The target was a LysR family transcription regulator from Bacillota.

Target sequence: MNIKDLYYFQRLISTQSYTQTAADFHVSQPTISQAIKRLERHFQVTLFFRQAKTKALVLTPSGQQLLLAANDIINNWQHVNESISHLRQHTLRFGIEPSVSEHYLPALTKPIIEQDLLSSVHTVEMGANQLVKQVLAGQLDLAISGNLDQTLDERLAVTPLRPFKFRILANVAHPLAKAEHPTFAEALKSPFVLLNATYLNKLVFRQLAEQLSIEPQVLFESDSSTLIKGLVKENLALGFISDITTPNDGEDDGLVEIPFDDVQVPSVHINLIRRAHQFPIGLVKQVIDIIEKTFAADNAEQKS

Starting minibinder sequence: SFYEKYGDSYRLMAKIFNHFGIENEIALRNNAIALKQLFGDDIEAAKRQWREALKPLLTEEELDKIFN

The predicted pose of the binder on its target:
Amino acid sequence: MNIKDLYYFQRLISTQSYTQTAADFHVSQPTISQAIKRLERHFQVTLFFRQAKTKALVLTPSGQQLLLAANDIINNWQHVNESISHLRQHTLRFGIEPSVSEHYLPALTKPIIEQDLLSSVHTVEMGANQLVKQVLAGQLDLAISGNLDQTLDERLAVTPLRPFKFRILANVAHPLAKAEHPTFAEALKSPFVLLNATYLNKLVFRQLAEQLSIEPQVLFESDSSTLIKGLVKENLALGFISDITTPNDGEDDGLVEIPFDDVQVPSVHINLIRRAHQFPIGLVKQVIDIIEKTFAADNAEQKS
Amino acid sequence: SFYEKYGDSYRLMAKIFNHFGIENEIALRNNAIALKQLFGDDIEAAKRQWREALKPLLTEEELDKIFN
């Protein structure tokens, strides 16, 4: 049994034709037939139901099980080939969520420059959902994003870097800014502006409102934190922001962040993500070490 | 035992194997195990799905004989 037998099996299911599968791989039909027989002998199963009268092939239950396993084996083999090919590459593709980038990318860039890695690291910014998709698709080697702990794909290797919290953003003149014990329920009496559906903020906001059985009034959704802050600064609405960026400017900008504790907030972290079956070596390992050290130093400063 | 855990899956798979003339007890048992792993205790879901899956190969009369 060899890896090619799994490729032949997978393709045969798609084509429903021994002849077409043989053509697709530029081999003879007996080559495909012998590959299927090898698999059946190795696993002691029958993989297909078929009749001489029809051209249809139907997977047995064991055939379905083998297809699922074969897909995983083939994917892992492709990731091994990428990892080995990556050792020969001089470029690492690094993704980072914009809110995390705004606060942490300067601190990450310094050690990257000091270690002469700047030309080796290609950085892109995108939303958390796209970062996960591109890591899984092999378009990114590493990413940093905010994620709900319970929704992370099992195909990812996830290193929690820092927990974070959500807060209400308000104009200093808003009544909630003056409350001694503000609540999310009281905040929902005011209109909100949100980041759009590509951001974790909207998902969490909807979950919190659902806990209270209150239908929120959402004036506007945007992909621009600047626009959201502007609308809140005019006291037209409240905002729902994360504490990933620590603003120094509540009194300076006429805005304040309002904490709340009357709802169950799902657990969220800034995470370093990569594909699960990779062992980080070479450039990937160097950049992982930089990221982990930078966040470890930041966490120590936040607690002191 | 095997039949306590896989009896329903085995009987269904045995009917299908017999129809296709497949005389391999080890393959039959392994396929019965795989069927149980795919569908758990929901043998009626397994029957529905496999009835659909075998339509390209079998007539309605043959499907009724296996699955009813």

Every effect reported here rests on how a structure prediction model rated the interface, so structures and outcomes alike were computed, not measured.

The first variant combined Phe17 to Trp in the binder's first helix with Ala34 to Leu in its second. Phe17 had rested against target Phe49, and Ala34 against target Pro61 and Ser62. Predicted binding was far weaker than for the starting design, which remained the parent, the design on which further mutations were made. The variant could not be placed reliably on the target, leaving its contacts unknown. Both mutations added bulk where the chains already met, so crowding was a plausible cause, although neither could be singled out.

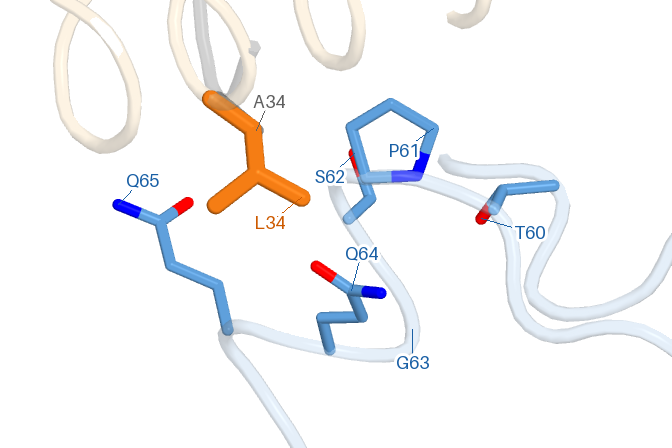
Binder Ala34 to Leu, overlaid on the parent's pose near target Pro61, Ser62 and Gln65, with the old side chain in gray, the new one in orange and target residues in blue. These views use one predicted model apiece and draw its polar contacts as dashes; a bond that most other predictions lack is treated as absent in the text.

Two neighbors in the second helix were changed next, Asn30 to Asp and Asn31 to Ser. Asn30 had hydrogen bonded to the backbone of target Gln44, while Asn31 had bonded to the backbone of target Thr46 and Ser62 and to the side chains of Thr60 and Ser62. This variant was predicted to bind far worse than the parent and was dropped. No dependable bound structure emerged. Aspartate lacks the amide that lets asparagine donate a hydrogen bond to a backbone carbonyl, and serine has a shorter reach, so either could have broken this polar network.

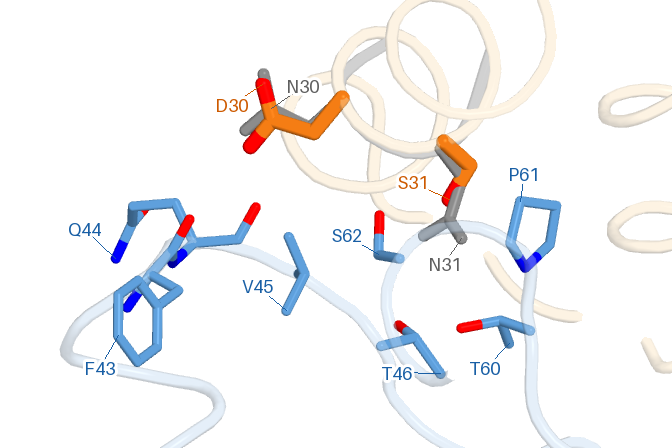
Binder Asn30 to Asp and Asn31 to Ser, overlaid on the parent's pose beside target Gln44, Thr46, Thr60 and Ser62.

Phe17 to Leu and Phe20 to Leu were then paired in the first helix. Both rings had lain against target Phe49, and Phe20 also reached target Arg50 and Gln51. The result was much weaker predicted binding, and the parent was kept. With the variant's position uncertain, the leucines' contacts could not be read. Leucine is hydrophobic but has no flat aromatic face, which may have mattered at one or both positions.

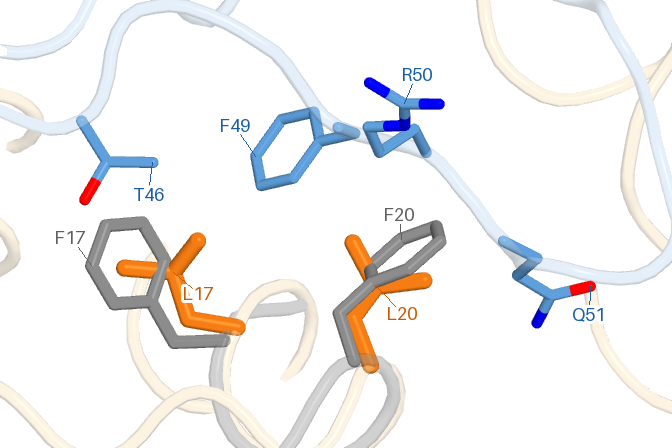
Binder Phe17 to Leu and Phe20 to Leu, superimposed on the parent's pose with target Phe49, Arg50 and Gln51.

Another variant carried His19 to Tyr in the first helix and Leu58 to Tyr in the loop after the third. Each original residue had only grazed target Gln51. The pair was predicted to bind far worse and was not retained. The model found no convincing arrangement of the two chains, and the marginal contacts of the old residues did not explain so large a loss.

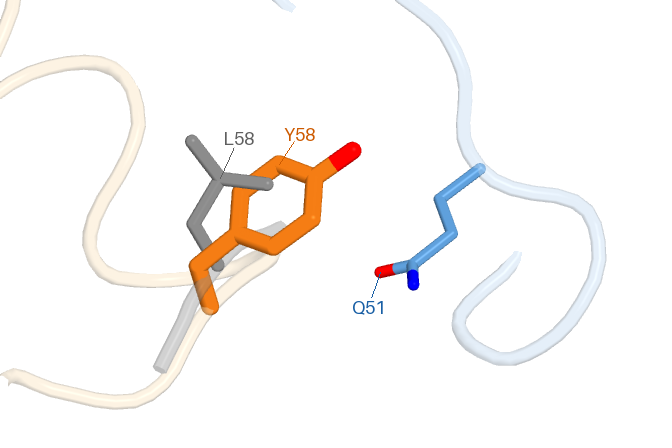
Binder Leu58 to Tyr, shown with target Gln51.

In the binder's third helix, Gln49 to Tyr was combined with Leu57 to Glu. Gln49 had scarcely reached target Gln64, whereas Leu57 had nestled among target Phe49, Arg50, Ala56 and Val58. Predicted binding was stronger, and this variant became the parent. Binder Tyr49 formed a hydrogen bond to target Gln64. Glu57 lay against Thr54 and Ala56 of the target and hydrogen bonded to the backbone of its Lys55 and Ala56. Nearby, binder Trp50 traded packing against target Leu59 and Gln64 for a hydrogen bond to the Leu59 backbone. Target Phe49 gained contact with binder Met13 and lost it with binder Leu54, and binder Leu38 reached target Gln65. Tyrosine's longer reach and a carboxylate's ability to accept bonds from backbone amides could both have helped, but this comparison did not separate them.

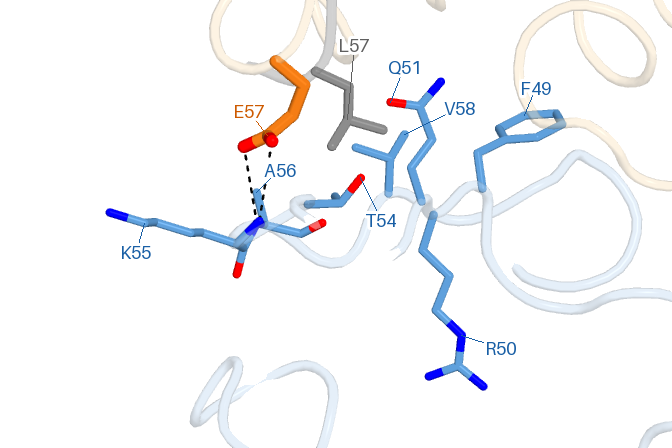
Binder Leu57 to Glu among target Phe49, Arg50, Thr54, Lys55, Ala56 and Val58.

The new parent received Phe17 to Tyr in the first helix and Gln37 to Met in the second. Phe17 had been in contact with target Phe49, and Gln37 had hydrogen bonded to target Gln65. Together the mutations made predicted binding far weaker, and both were discarded. There was no trustworthy complex to inspect. Methionine could not be expected to reproduce the amide's hydrogen bond, and tyrosine may have pushed a hydroxyl into a snug nonpolar site, so either might have been responsible.

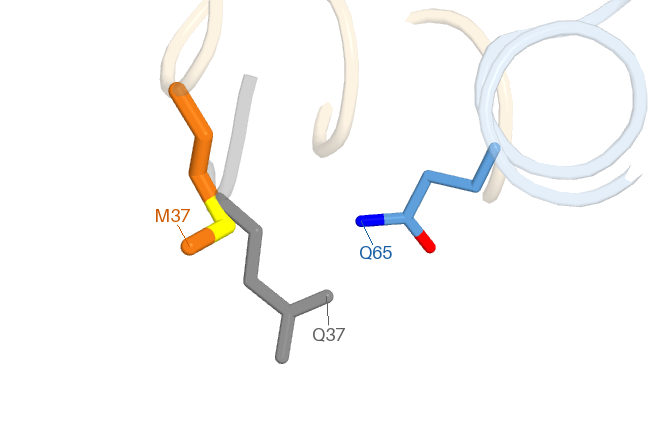
Binder Gln37 to Met, overlaid on the parent's pose next to target Gln65.

Ala27 to Ser and Asn31 to Val followed, both in the second helix. Ala27 had sat against target Val45, and Asn31 had held its hydrogen bonds to target Thr46, Thr60 and Ser62. The variant was predicted to bind much worse, leaving the parent in place. Its binding mode was unresolved. Valine's side chain cannot form hydrogen bonds, which offered a likely explanation, though a polar serine beside the target's nonpolar Val45 could have contributed.

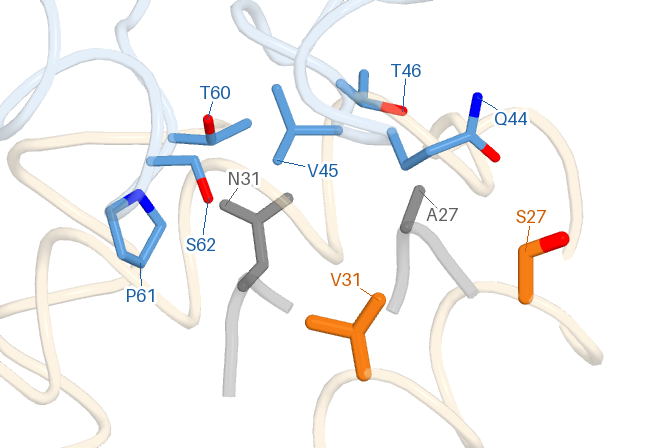
Binder Ala27 to Ser and Asn31 to Val, superimposed on the parent's pose with target Val45, Thr46, Thr60 and Ser62.

The next variant joined Asn31 to Ile with Ala53 to Lys. Asn31 had bridged target Thr46, Thr60 and Ser62, while Ala53, in the binder's third helix, had only brushed target Val58. Predicted binding was far weaker, and neither mutation was carried forward. No new contacts could be assigned with confidence. Isoleucine would have left the target's polar groups without their partner, but an effect of the long, charged lysine could not be excluded.

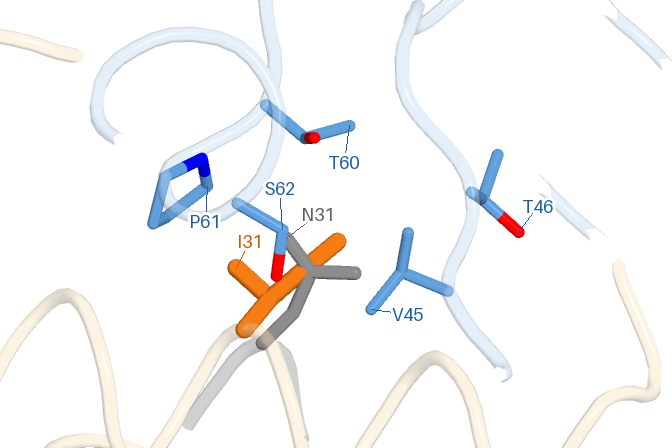
Binder Asn31 to Ile, overlaid on the parent's pose near target Thr46, Thr60 and Ser62.

Binder Tyr49 to Glu was tested alone, at the third-helix position that had hydrogen bonded to target Gln64. This variant was predicted to bind far worse than the parent and was set aside. The model gave no reliable placement for it. Glutamate is shorter than tyrosine and may have failed to reach the target glutamine. However, the starting design had docked with the similarly sized Gln49, so the added negative charge, in a helix that now also bore Glu57, may have mattered too.

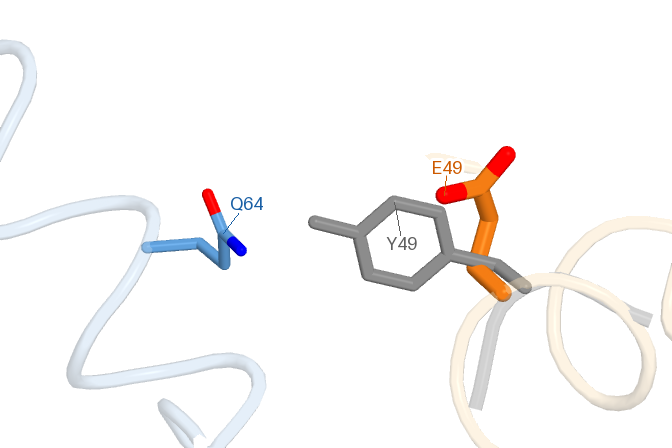
Binder Tyr49 to Glu, laid over the parent's pose beside target Gln64.

Asn31 to Met was also made alone, replacing the second-helix amide that had bonded to target Thr46, Thr60 and Ser62. Much weaker predicted binding followed, and the parent stood. Although no credible complex was obtained, the loss could this time be traced to binder position 31. The likely reason was that asparagine both donates and accepts hydrogen bonds within a small space, which a longer, nonpolar methionine cannot do.

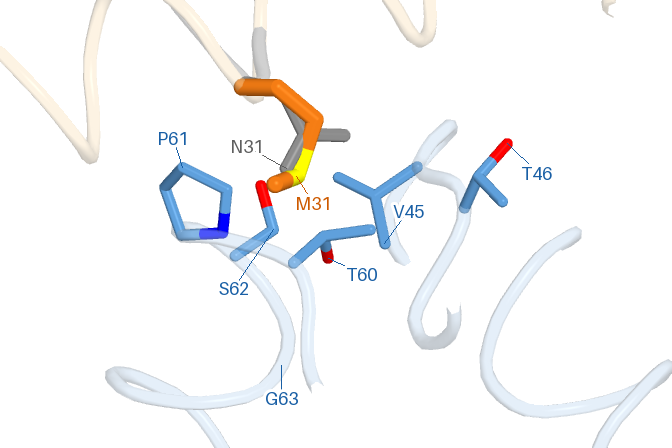
Binder Asn31 to Met, superimposed on the parent's pose among target Val45, Thr46, Thr60, Pro61 and Ser62.

Leu35 to Val in the second helix was then coupled with Tyr49 to Leu in the third. Leu35 had leaned on target Pro61, and Tyr49 had bonded to target Gln64. The combination was predicted to bind far worse and was abandoned. Its contacts remained undetermined. Valine may have been too short to cover the target proline, and leucine offered the target glutamine no polar group, but the share of each was unknown.

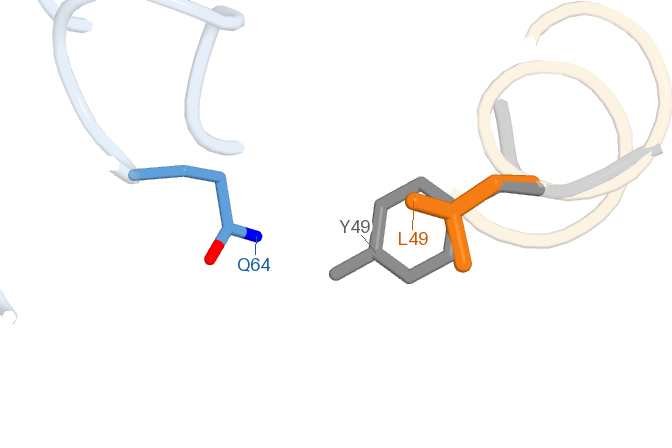
Binder Tyr49 to Leu, overlaid on the parent's pose with target Gln64.

A further variant contained Ile22 to Val, in the loop between the first two helices, and Tyr49 to Phe. In the parent, Ile22 made only glancing contact with target Thr46, Phe48 and Phe49, and binder Tyr49 hydrogen bonded to target Gln64. Predicted binding proved far weaker, so the parent was unchanged. The variant had no well-defined position on the target. Phenylalanine keeps tyrosine's ring but lacks its hydroxyl, suggesting a role for that group. Still, the loop mutation could have contributed, and the starting design had docked without this hydrogen bond, so the contacts did not fully explain the size of the loss.

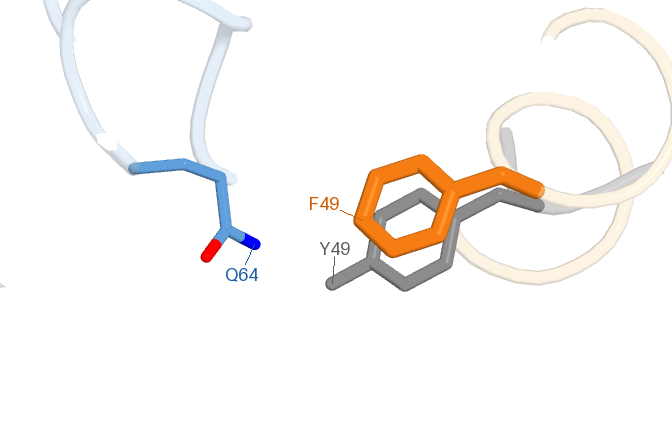
Binder Tyr49 to Phe, laid over the parent's pose next to target Gln64.

Ala34 to Ser was introduced by itself in the second helix, where the alanine had fitted against target Pro61, Ser62 and Gln65. The variant was predicted to bind better and took over as the parent. Ser34 stayed against target Pro61 and Ser62 and added hydrogen bonds to Ser62 and Gln65. Binder Asn31 also settled against target Ser62, while binder Leu38 lost contact with target Gln65. Serine probably suited the site because it supplied a hydroxyl to nearby polar side chains with little extra volume, unlike the leucine tried there earlier.

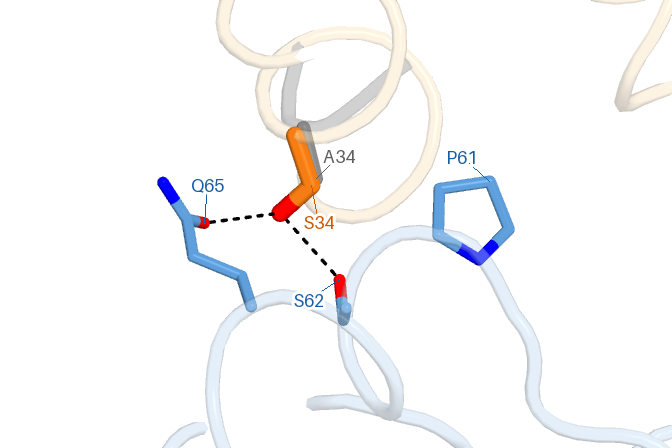
Binder Ala34 to Ser, shown with target Pro61, Ser62 and Gln65.

On that background, Ile16 to Leu and Phe20 to His were made in the first helix. Both original residues had touched target Phe49, and Phe20 had also met target Arg50. Stronger predicted binding resulted, and both mutations passed into the parent. Leu16 and His20 each kept contact with target Phe49, and His20 added a hydrogen bond to target Gln51. Binder Glu57 shifted along the target loop, gaining contact with Gln51 and backbone hydrogen bonds to Ala52 and Lys53, while giving up its packing against Lys55 and its bond to Ala56. Binder Met13 no longer touched target Phe49. Histidine may have helped by keeping a flat ring, which leucine at position 20 had lacked, while adding a polar nitrogen. Its effect was not isolated from that of Leu16.

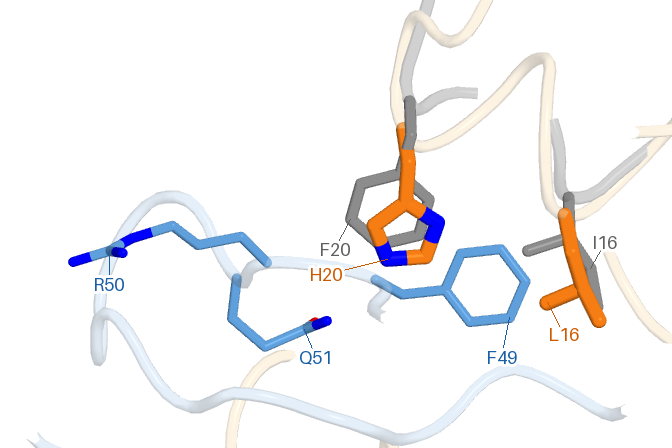
Binder Ile16 to Leu and Phe20 to His beside target Phe49, Arg50 and Gln51.

Ser34 to Ala and Glu57 to Leu together restored two starting residues. In the parent, Ser34 lay against target Pro61 and hydrogen bonded to target Ser62 and Gln65. Glu57 touched target Gln51 and Lys53 and bonded to the backbone of target Ala52, Lys53 and Thr54, as well as to the Thr54 side chain. This variant was predicted to bind worse, though less drastically than the earlier discarded ones, and was not kept. Ala34 still met target Pro61 and Ser62, without the hydrogen bonds, and Leu57 returned to target Phe49, Arg50, Ala56 and Val58. Binder Leu54 regained contact with target Phe49, but binder His20 lost its bond to target Gln51. The recovered nonpolar packing apparently did not make up for the lost polar contacts. Because Ser34 had helped on its own, the result did not establish a separate benefit of Glu57.

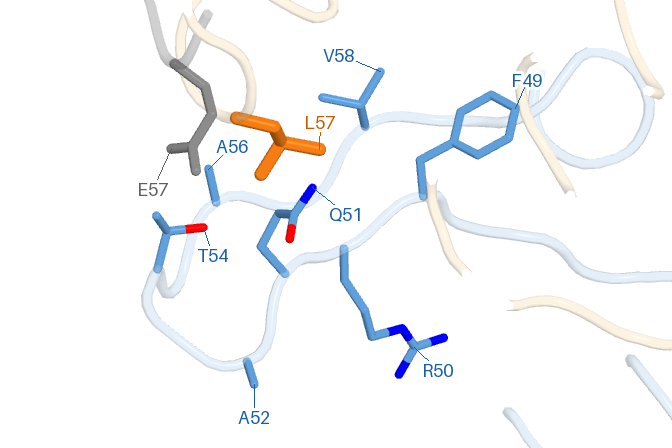
Binder Glu57 to Leu among target Phe49, Arg50, Gln51, Ala52, Thr54, Ala56 and Val58.

The best design overall therefore carried Ile16 to Leu, Phe20 to His, Ala34 to Ser, Gln49 to Tyr and Leu57 to Glu. It was predicted to bind far better than the starting design, and its interface was modelled with confidence.

Final minibinder sequence: SFYEKYGDSYRLMAKLFNHHGIENEIALRNNAISLKQLFGDDIEAAKRYWREALKPELTEEELDKIFN

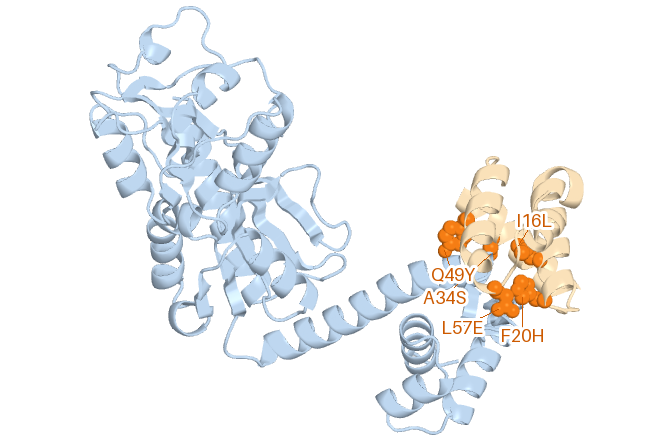
The whole final complex, with the target in pale blue, the binder in pale orange and the side chains that differ from the start as orange spheres.

Taken together, the predictions favored a binder that covered target Phe49 and Pro61 with nonpolar side chains and surrounded them with hydrogen bonds. Binder Leu16, Phe17, His20 and Ile22 gathered around target Phe49, binder Met13, Leu35 and Leu38 covered target Pro61, and binder Trp50 spanned both. Among the binder's polar positions, single mutations gave the clearest support to asparagine at 31 for target Thr46, Thr60 and Ser62, a small hydroxyl side chain at 34 for target Ser62 and Gln65, and tyrosine over glutamate at 49 for target Gln64. Paired mutations were consistent with a polar ring at 20 for target Gln51, a carboxylate at 57 for the target loop from Ala52 to Thr54, and amides at 30 and 37 for target Gln44 and Gln65. The predictions disfavored replacing binder Asn31, shown most directly with methionine, and exchanging binder Tyr49 for an acidic residue. With less certainty, since these changes came only in pairs, they also argued against a nonpolar residue at binder position 49, a bulky one at 34, any substitution tried at 17, and tyrosines at 19 and 58.